# Tuning a nanobody against a HicB family antitoxin

The starting design is a 124-residue nanobody, modelled against a type II toxin-antitoxin system HicB family antitoxin from Chloroflexota. Nothing here is measured: structures and binding effects alike are computational predictions.

The target, possibly a single domain of the protein: MEQTFEATIEKRDKWYIGWVDAVPGAFSQGKTIKEVEENLKEAVQLILESQRELRDKGTGGEIVKRKIQVQV

The starting nanobody: QVQLQESGGGLVQPGGSLRLSCAASGFTLDDAIMSWVRQAPGEGREWVSDILIWDDLTFYADSVKGRFTIARDNVKNTLYLLMDSLKSDDTAVYYCARHKKGIIVRLGEAFAHWGQGTQVTVSS

The predicted pose of the binder on its target:
């Protein structure tokens, strides 16, 4: 399934750094915006794949949604 | 063909200093995003520091910020971790690691190559 994420890309002298605010820890570096975007896709995939373990175990159960407060 | 070899570990007293080295072969360090990652006994791997390509932008884990410095020597093709004000919590095996090209993710799957590690023990 394909999902859309907003990427933030910063130009630094002769190269770019990118990240996705919605996916903490997903950063990339590249010489062009296109390269940064391609690398950022891989970065996001790696983080989301590491999180998928819990989702694979959660099928068939009762779902309860709760709000929590976190000191940030 | 790509090889990373760490050295410089050892036993040090709290408050002491060490310099770790990572000799790289099969690629040039100035064309790679490099990291130090450590693993304490019985724990998972913990990211310590990154150095990026091109303008040597550096990042540090909060636990080491202000005490550790990552650096590279492009002439010797060697990455360094300068560790000051060492604490017992810094005891670990320290690895240098090369990121997959352009990917700055601090999960093990994001690293293309790892060294063998060097032991740092901080004990009174």

Residues are numbered sequentially along each chain, without an antibody numbering scheme.

The binder sits on the target mainly through its CDR2 and CDR3 loops. In CDR3, Gly102 and Ile104 form backbone-to-backbone hydrogen bonds with a target strand, at Gln29 and Phe27 respectively. Nearby side chains rest on a target helix: Ile103 against Asn39, Glu42 and Ala43, Val105 against Ala43 and Ile47, and Leu107 against Ile47. In CDR2, Leu52 and Ile53 meet target Gln29, Trp54 lies against target Trp15, and Asp55 forms a salt bridge with target Arg12.

Each candidate is built from and compared with the current lead, which at first is this starting design.

## 1. Positions 52 and 55

For binding to the target, serine in place of Leu52 together with tyrosine in place of Asp55 is predicted to be harmful. The candidate has no reliable modelled pose, so only the old contacts can guide us. Serine offers target Gln29 less surface than leucine, and neutral tyrosine cannot form a salt bridge with target Arg12. Either swap could be responsible, and neither is kept.

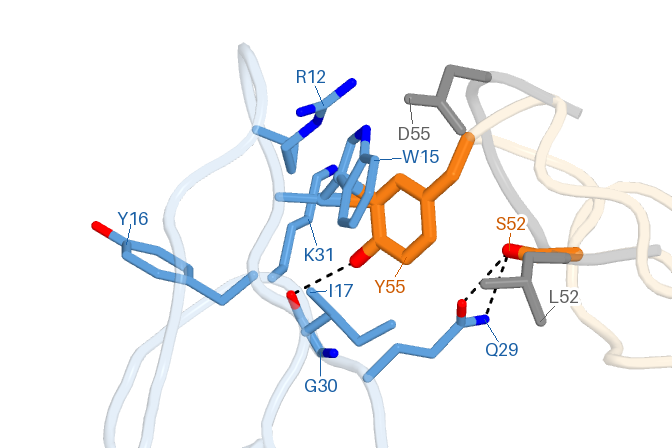
Serine in place of Leu52 and tyrosine in place of Asp55 near target Arg12, Trp15 and Gln29, with old side chains gray, new ones orange and target residues blue. Dashes in these pictures mark polar contacts in a single prediction; a bond that most other predictions lack is treated as absent in the text.

## 2. Position 33

With lysine in place of Ile33, the binder is expected to bind more loosely. This CDR1 isoleucine only grazes target Gln29, and the candidate cannot be placed with confidence. So faint a contact does not explain the result. Ile33 stays.

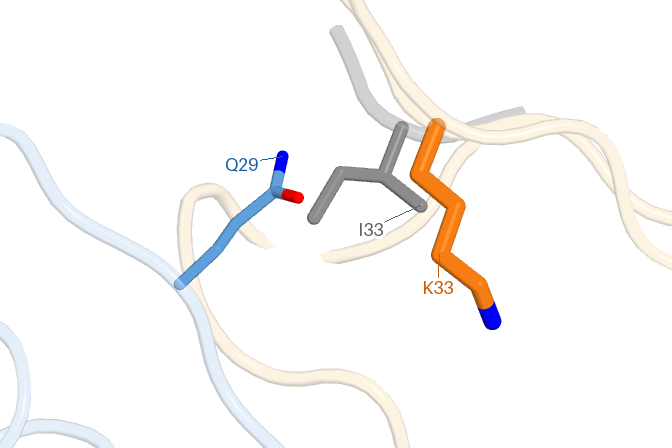
Lysine in place of Ile33, beside target Gln29.

## 3. Position 54

For this binder, serine in place of Trp54 is predicted to hinder binding. The tryptophan lays a broad aromatic surface against target Trp15, which a small polar serine probably cannot replace. No dependable pose is available to check that reading, and the swap is dropped.

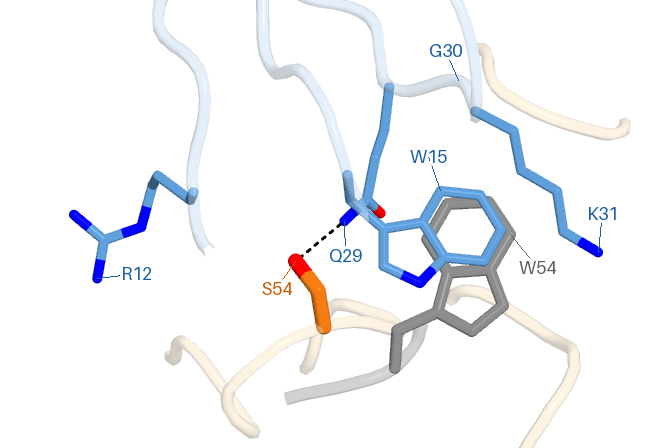
Serine in place of Trp54, with target Trp15, Gln29, Gly30 and Lys31.

## 4. Position 104

Following a swap to valine in place of Ile104, the complex shows impaired binding in the prediction. Besides its backbone bond, the isoleucine fits against target Phe27 and Ser28. Valine is just one carbon smaller, so the fit may be exacting, though the candidate's placement is uncertain. The current lead stands.

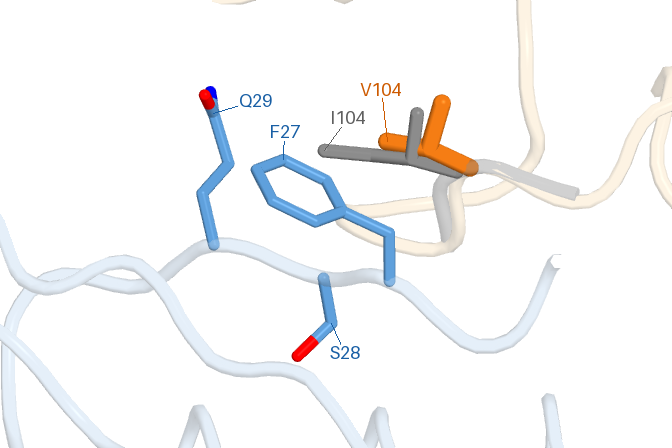
Valine in place of Ile104, along target Phe27, Ser28 and Gln29.

## 5. Positions 52 and 107

The short version for phenylalanine in place of Leu52 and histidine in place of Leu107: worse predicted binding. The leucines rest on target Gln29 and Ile47 respectively. A rigid ring might crowd the first site, and polar histidine might suit the hydrophobic second site poorly. With paired swaps and no trustworthy pose, the cause stays open. Both are discarded.

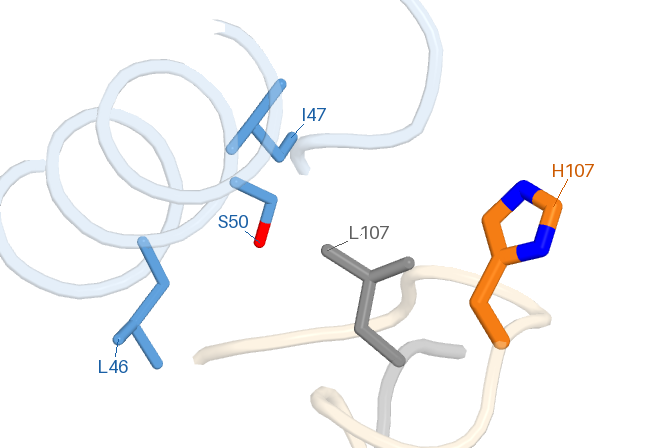
Histidine in place of Leu107, near target Leu46, Ile47 and Ser50.

## 6. Position 105

For binding to the target, aspartate in place of Val105 is computed to be harmful. Valine covers the nonpolar Ala43 and Ile47 of the target helix. The candidate yields no convincing pose, but a carboxylate here would probably have to shed water without gaining a charged partner. Valine is retained.

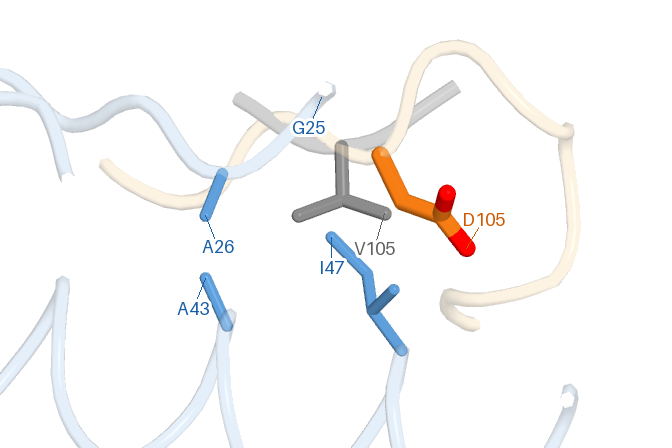
Aspartate in place of Val105, with target Gly25, Ala26, Ala43 and Ile47.

## 7. Positions 52 and 102

With tyrosine in place of Leu52 and leucine in place of Gly102, the binder is predicted to hold the target more loosely. Both original residues meet target Gln29, Leu52 by packing and Gly102 through its backbone. Added bulk could crowd that area, but the new geometry is unresolved and neither swap can be singled out. The current lead is unchanged.

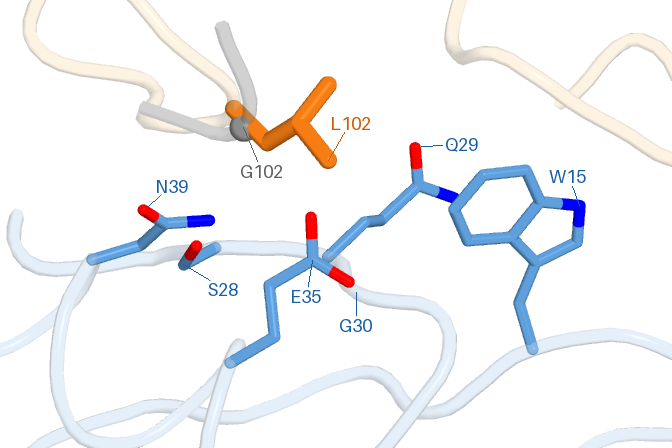
Leucine in place of Gly102, near target Ser28, Gln29, Gly30 and Asn39.

## 8. Position 105

For this binder, histidine in place of Val105 is expected to hinder binding. Again there is no reliable pose, and valine stays. Histidine and aspartate differ in shape and charge, yet both are more polar than valine, which suggests that target Ala43 and Ile47 prefer a compact hydrophobic partner.

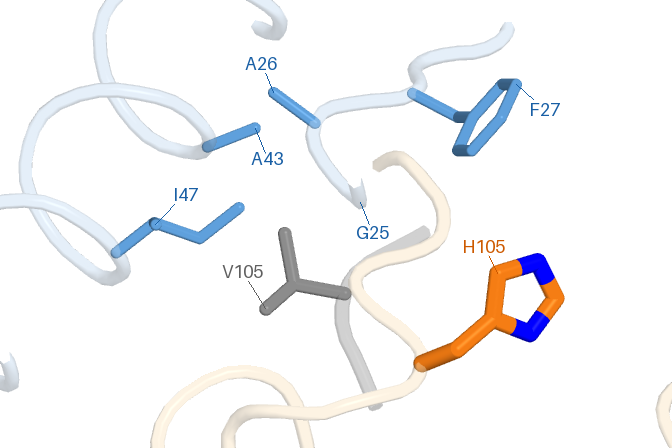
Histidine in place of Val105, laid onto the earlier design's pose near target Phe27, Ala43 and Ile47.

## 9. Position 110

Following a swap to tryptophan in place of Ala110, the complex shows impaired computed binding. Alanine only brushes target Leu46. A light contact need not mean spare room, and the large ring may clash or disturb CDR3, although the model cannot settle where it goes. The swap is set aside.

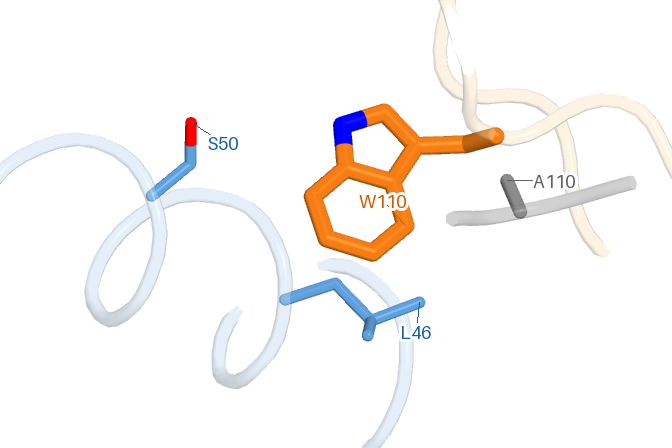
Tryptophan in place of Ala110, near target Leu46 and Ser50.

## 10. Position 53

The short version for alanine in place of Ile53: far better predicted binding. Alanine gives up isoleucine's packing against target Gln29 but keeps the backbone hydrogen bond to it. Meanwhile, binder Leu52 gains contact with target Trp15. A plausible reading is that the smaller side chain lets CDR2 settle more favorably against the target strands. This candidate becomes the current lead, and Ala53 is carried forward.

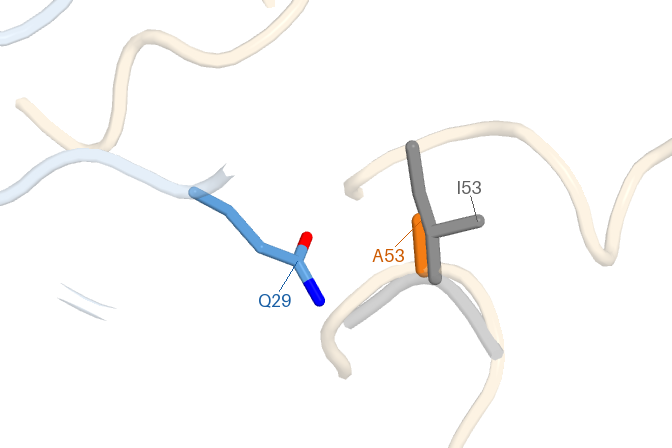
Alanine in place of Ile53, beside target Gln29.

## 11. Positions 104 and 110

For binding to the target, phenylalanine in place of Ile104 with serine in place of Ala110 is predicted to be very harmful. In the current lead, Ile104 lies along target Phe27, Ser28 and Gln29. Phenylalanine keeps the backbone bond but rests on Phe27 alone, while serine skims target Leu46 much as alanine does. The lost packing is a plausible cause, though the swaps are not separated. Binder Asp55 also regains its salt bridge with target Arg12, absent from the current lead, without rescuing the candidate. Neither swap is kept.

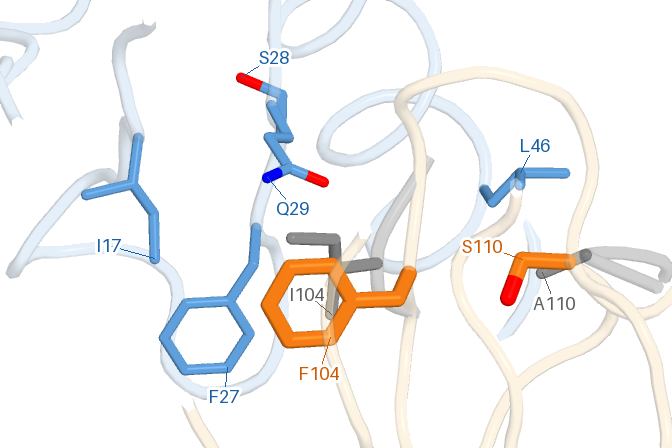
Phenylalanine in place of Ile104 and serine in place of Ala110, with target Phe27, Ser28, Gln29 and Leu46.

## 12. Position 107

With isoleucine in place of Leu107, the binder is expected to bind about as before. Packing against target Ile47 gives way to glancing contact with target Leu46 and Ser50. This position seems to allow some variation in shape among similar hydrophobic side chains. The current lead keeps leucine.

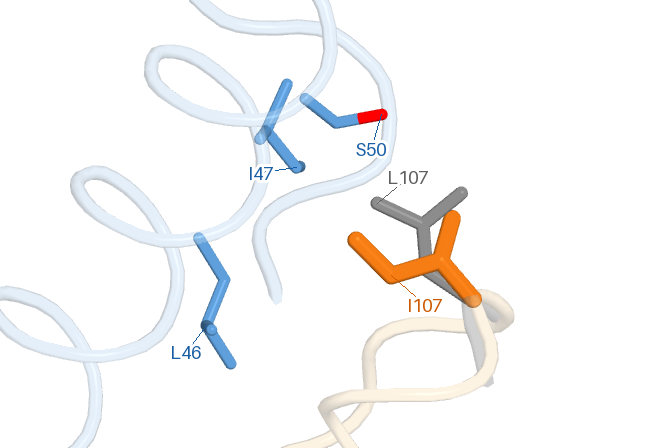
Isoleucine in place of Leu107, near target Leu46, Ile47 and Ser50.

## 13. Position 53

For this binder, histidine in place of Ala53 is predicted to hinder binding. Histidine keeps the backbone bond and restores packing against target Gln29, but binder Leu52 loses its contact with target Trp15. Isoleucine shows the same pattern, supporting the inference that bulk here costs a better fit next door. Alanine stays.

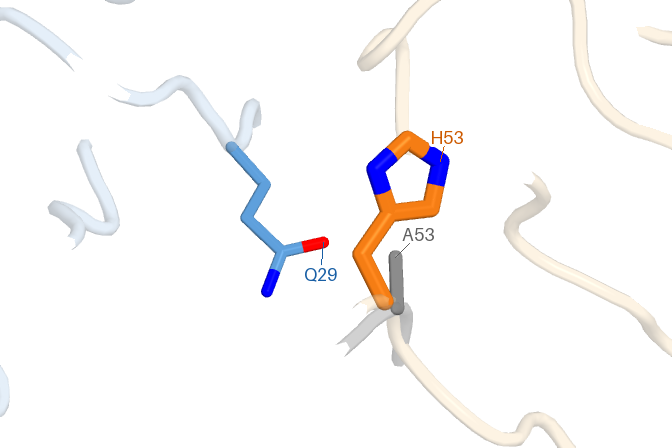
Histidine in place of Ala53, beside target Gln29.

## 14. Positions 54 and 102

Following swaps to valine in place of Trp54 and aspartate in place of Gly102, the complex shows greatly impaired predicted binding. In the current lead, Trp54 spans target Trp15, Gln29, Gly30 and Lys31, a surface valine is unlikely to cover. Aspartate adds bulk and charge where the binder's backbone pairs with target Gln29. Either could matter, no credible pose emerges, and both are dropped.

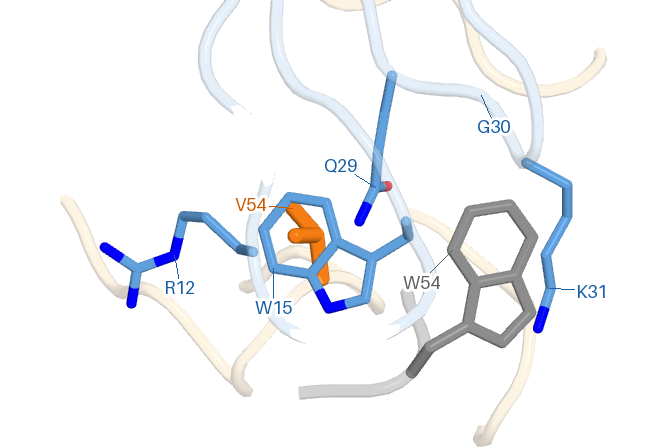
Valine in place of Trp54, laid onto the earlier design's pose near target Trp15, Gln29, Gly30 and Lys31.

## 15. Position 104

The short version for threonine in place of Ile104: far worse predicted binding. Threonine keeps its contacts with target Phe27 and adds a hydrogen bond to that residue's backbone. Binder Asp55 also gains a salt bridge with target Arg12 and a hydrogen bond to target Trp15. However, position 104 no longer rests on target Ser28 and Gln29, and binder Leu52 comes away from Trp15. The added polar contacts apparently cannot repay the lost packing. Taken with valine and phenylalanine, this suggests that isoleucine's shape matters as well as its hydrophobicity. Ile104 remains.

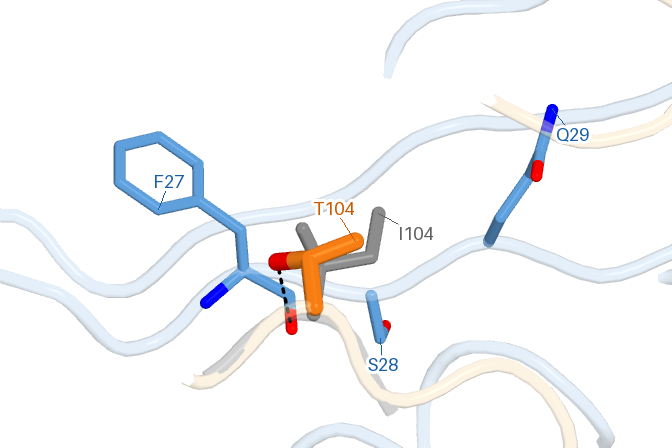
Threonine in place of Ile104, along target Phe27, Ser28 and Gln29.

## 16. Positions 57 and 102

For binding to the target, valine in place of Leu57 with leucine in place of Gly102 is computed to be very harmful. In CDR2, Leu57 leans on target Arg12, whereas the shorter valine only just reaches target Trp15. Leu102 keeps the backbone bond and adds packing against target Gln29, and binder Lys101 gains packing and a salt bridge with target Glu42. These gains leave the large drop poorly explained, though lost contact with Arg12 or strain from replacing glycine could contribute. The current lead stands.

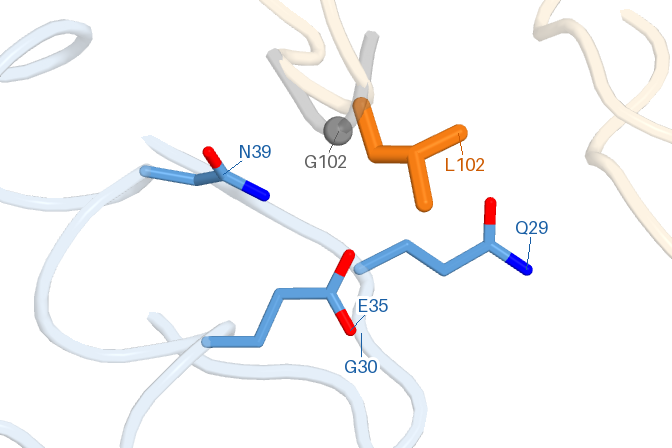
Leucine in place of Gly102, near target Gln29, Gly30, Glu35 and Asn39.

## 17. Positions 57 and 110

With phenylalanine in place of Leu57 and glycine in place of Ala110, the binder is predicted to bind more tightly. Phenylalanine keeps contact with target Arg12 and extends to target Trp15, and an aromatic ring generally suits both arginine's flat charged group and another ring. Binder Asp55 gains a hydrogen bond to Trp15, while Gly110, like alanine, only grazes target Leu46. The contact changes center on CDR2, but the gain belongs to the pair, since neither swap is tested alone. Both are carried forward.

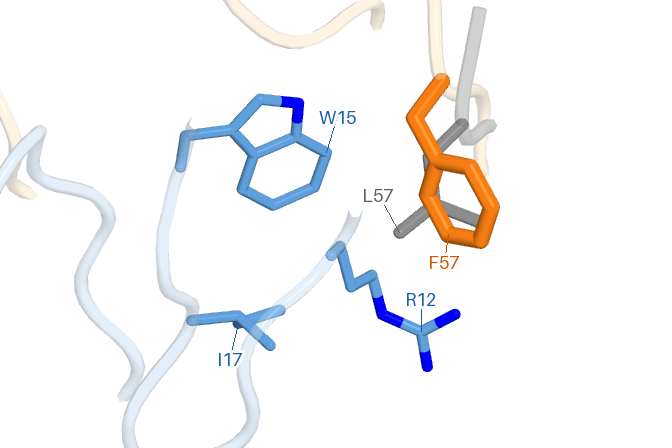
Phenylalanine in place of Leu57, with target Arg12, Trp15 and Ile17.

## The final design

Candidate 17 is the best overall, carrying alanine in place of Ile53, phenylalanine in place of Leu57 and glycine in place of Ala110. Its predicted binding is far better than the starting design's, and confidence in its modelled interface is moderate.

The final sequence: QVQLQESGGGLVQPGGSLRLSCAASGFTLDDAIMSWVRQAPGEGREWVSDILAWDDFTFYADSVKGRFTIARDNVKNTLYLLMDSLKSDDTAVYYCARHKKGIIVRLGEGFAHWGQGTQVTVSS

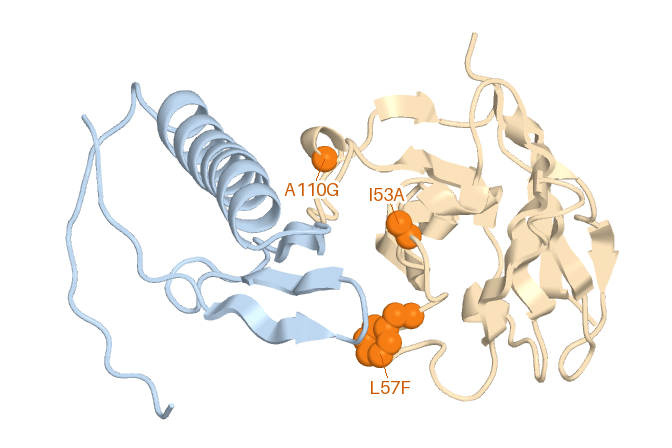
The whole final complex, with the target pale blue, the binder pale orange and side chains that differ from the start as orange spheres.

## What this target wants from a binder

In CDR3, the predictions favor a backbone that pairs with the target strand at Phe27 and Gln29, with isoleucine at binder position 104. Glycine is the safer choice at 102, although it is only ever replaced alongside another swap. Against the target helix, they favor aliphatic side chains: valine at 105 and leucine or isoleucine at 107. Binder Ile103 also covers this helix but is never varied.

In CDR2, the predictions favor packing around target Trp15 and Gln29, supplied by leucine at 52 and a broad tryptophan at 54, with a small alanine between them. Binder Asp55 provides a polar partner for Trp15. An aromatic ring at 57, facing target Arg12 and Trp15, is favored in combination with glycine at 110.

They disfavor polar or charged residues at 105, a reshaped or polar side chain at 104, a small one at 54, and bulk at 53 or 110. They also argue against trading close packing for extra hydrogen bonds or salt bridges, since several candidates gain such contacts and are still predicted to bind far worse.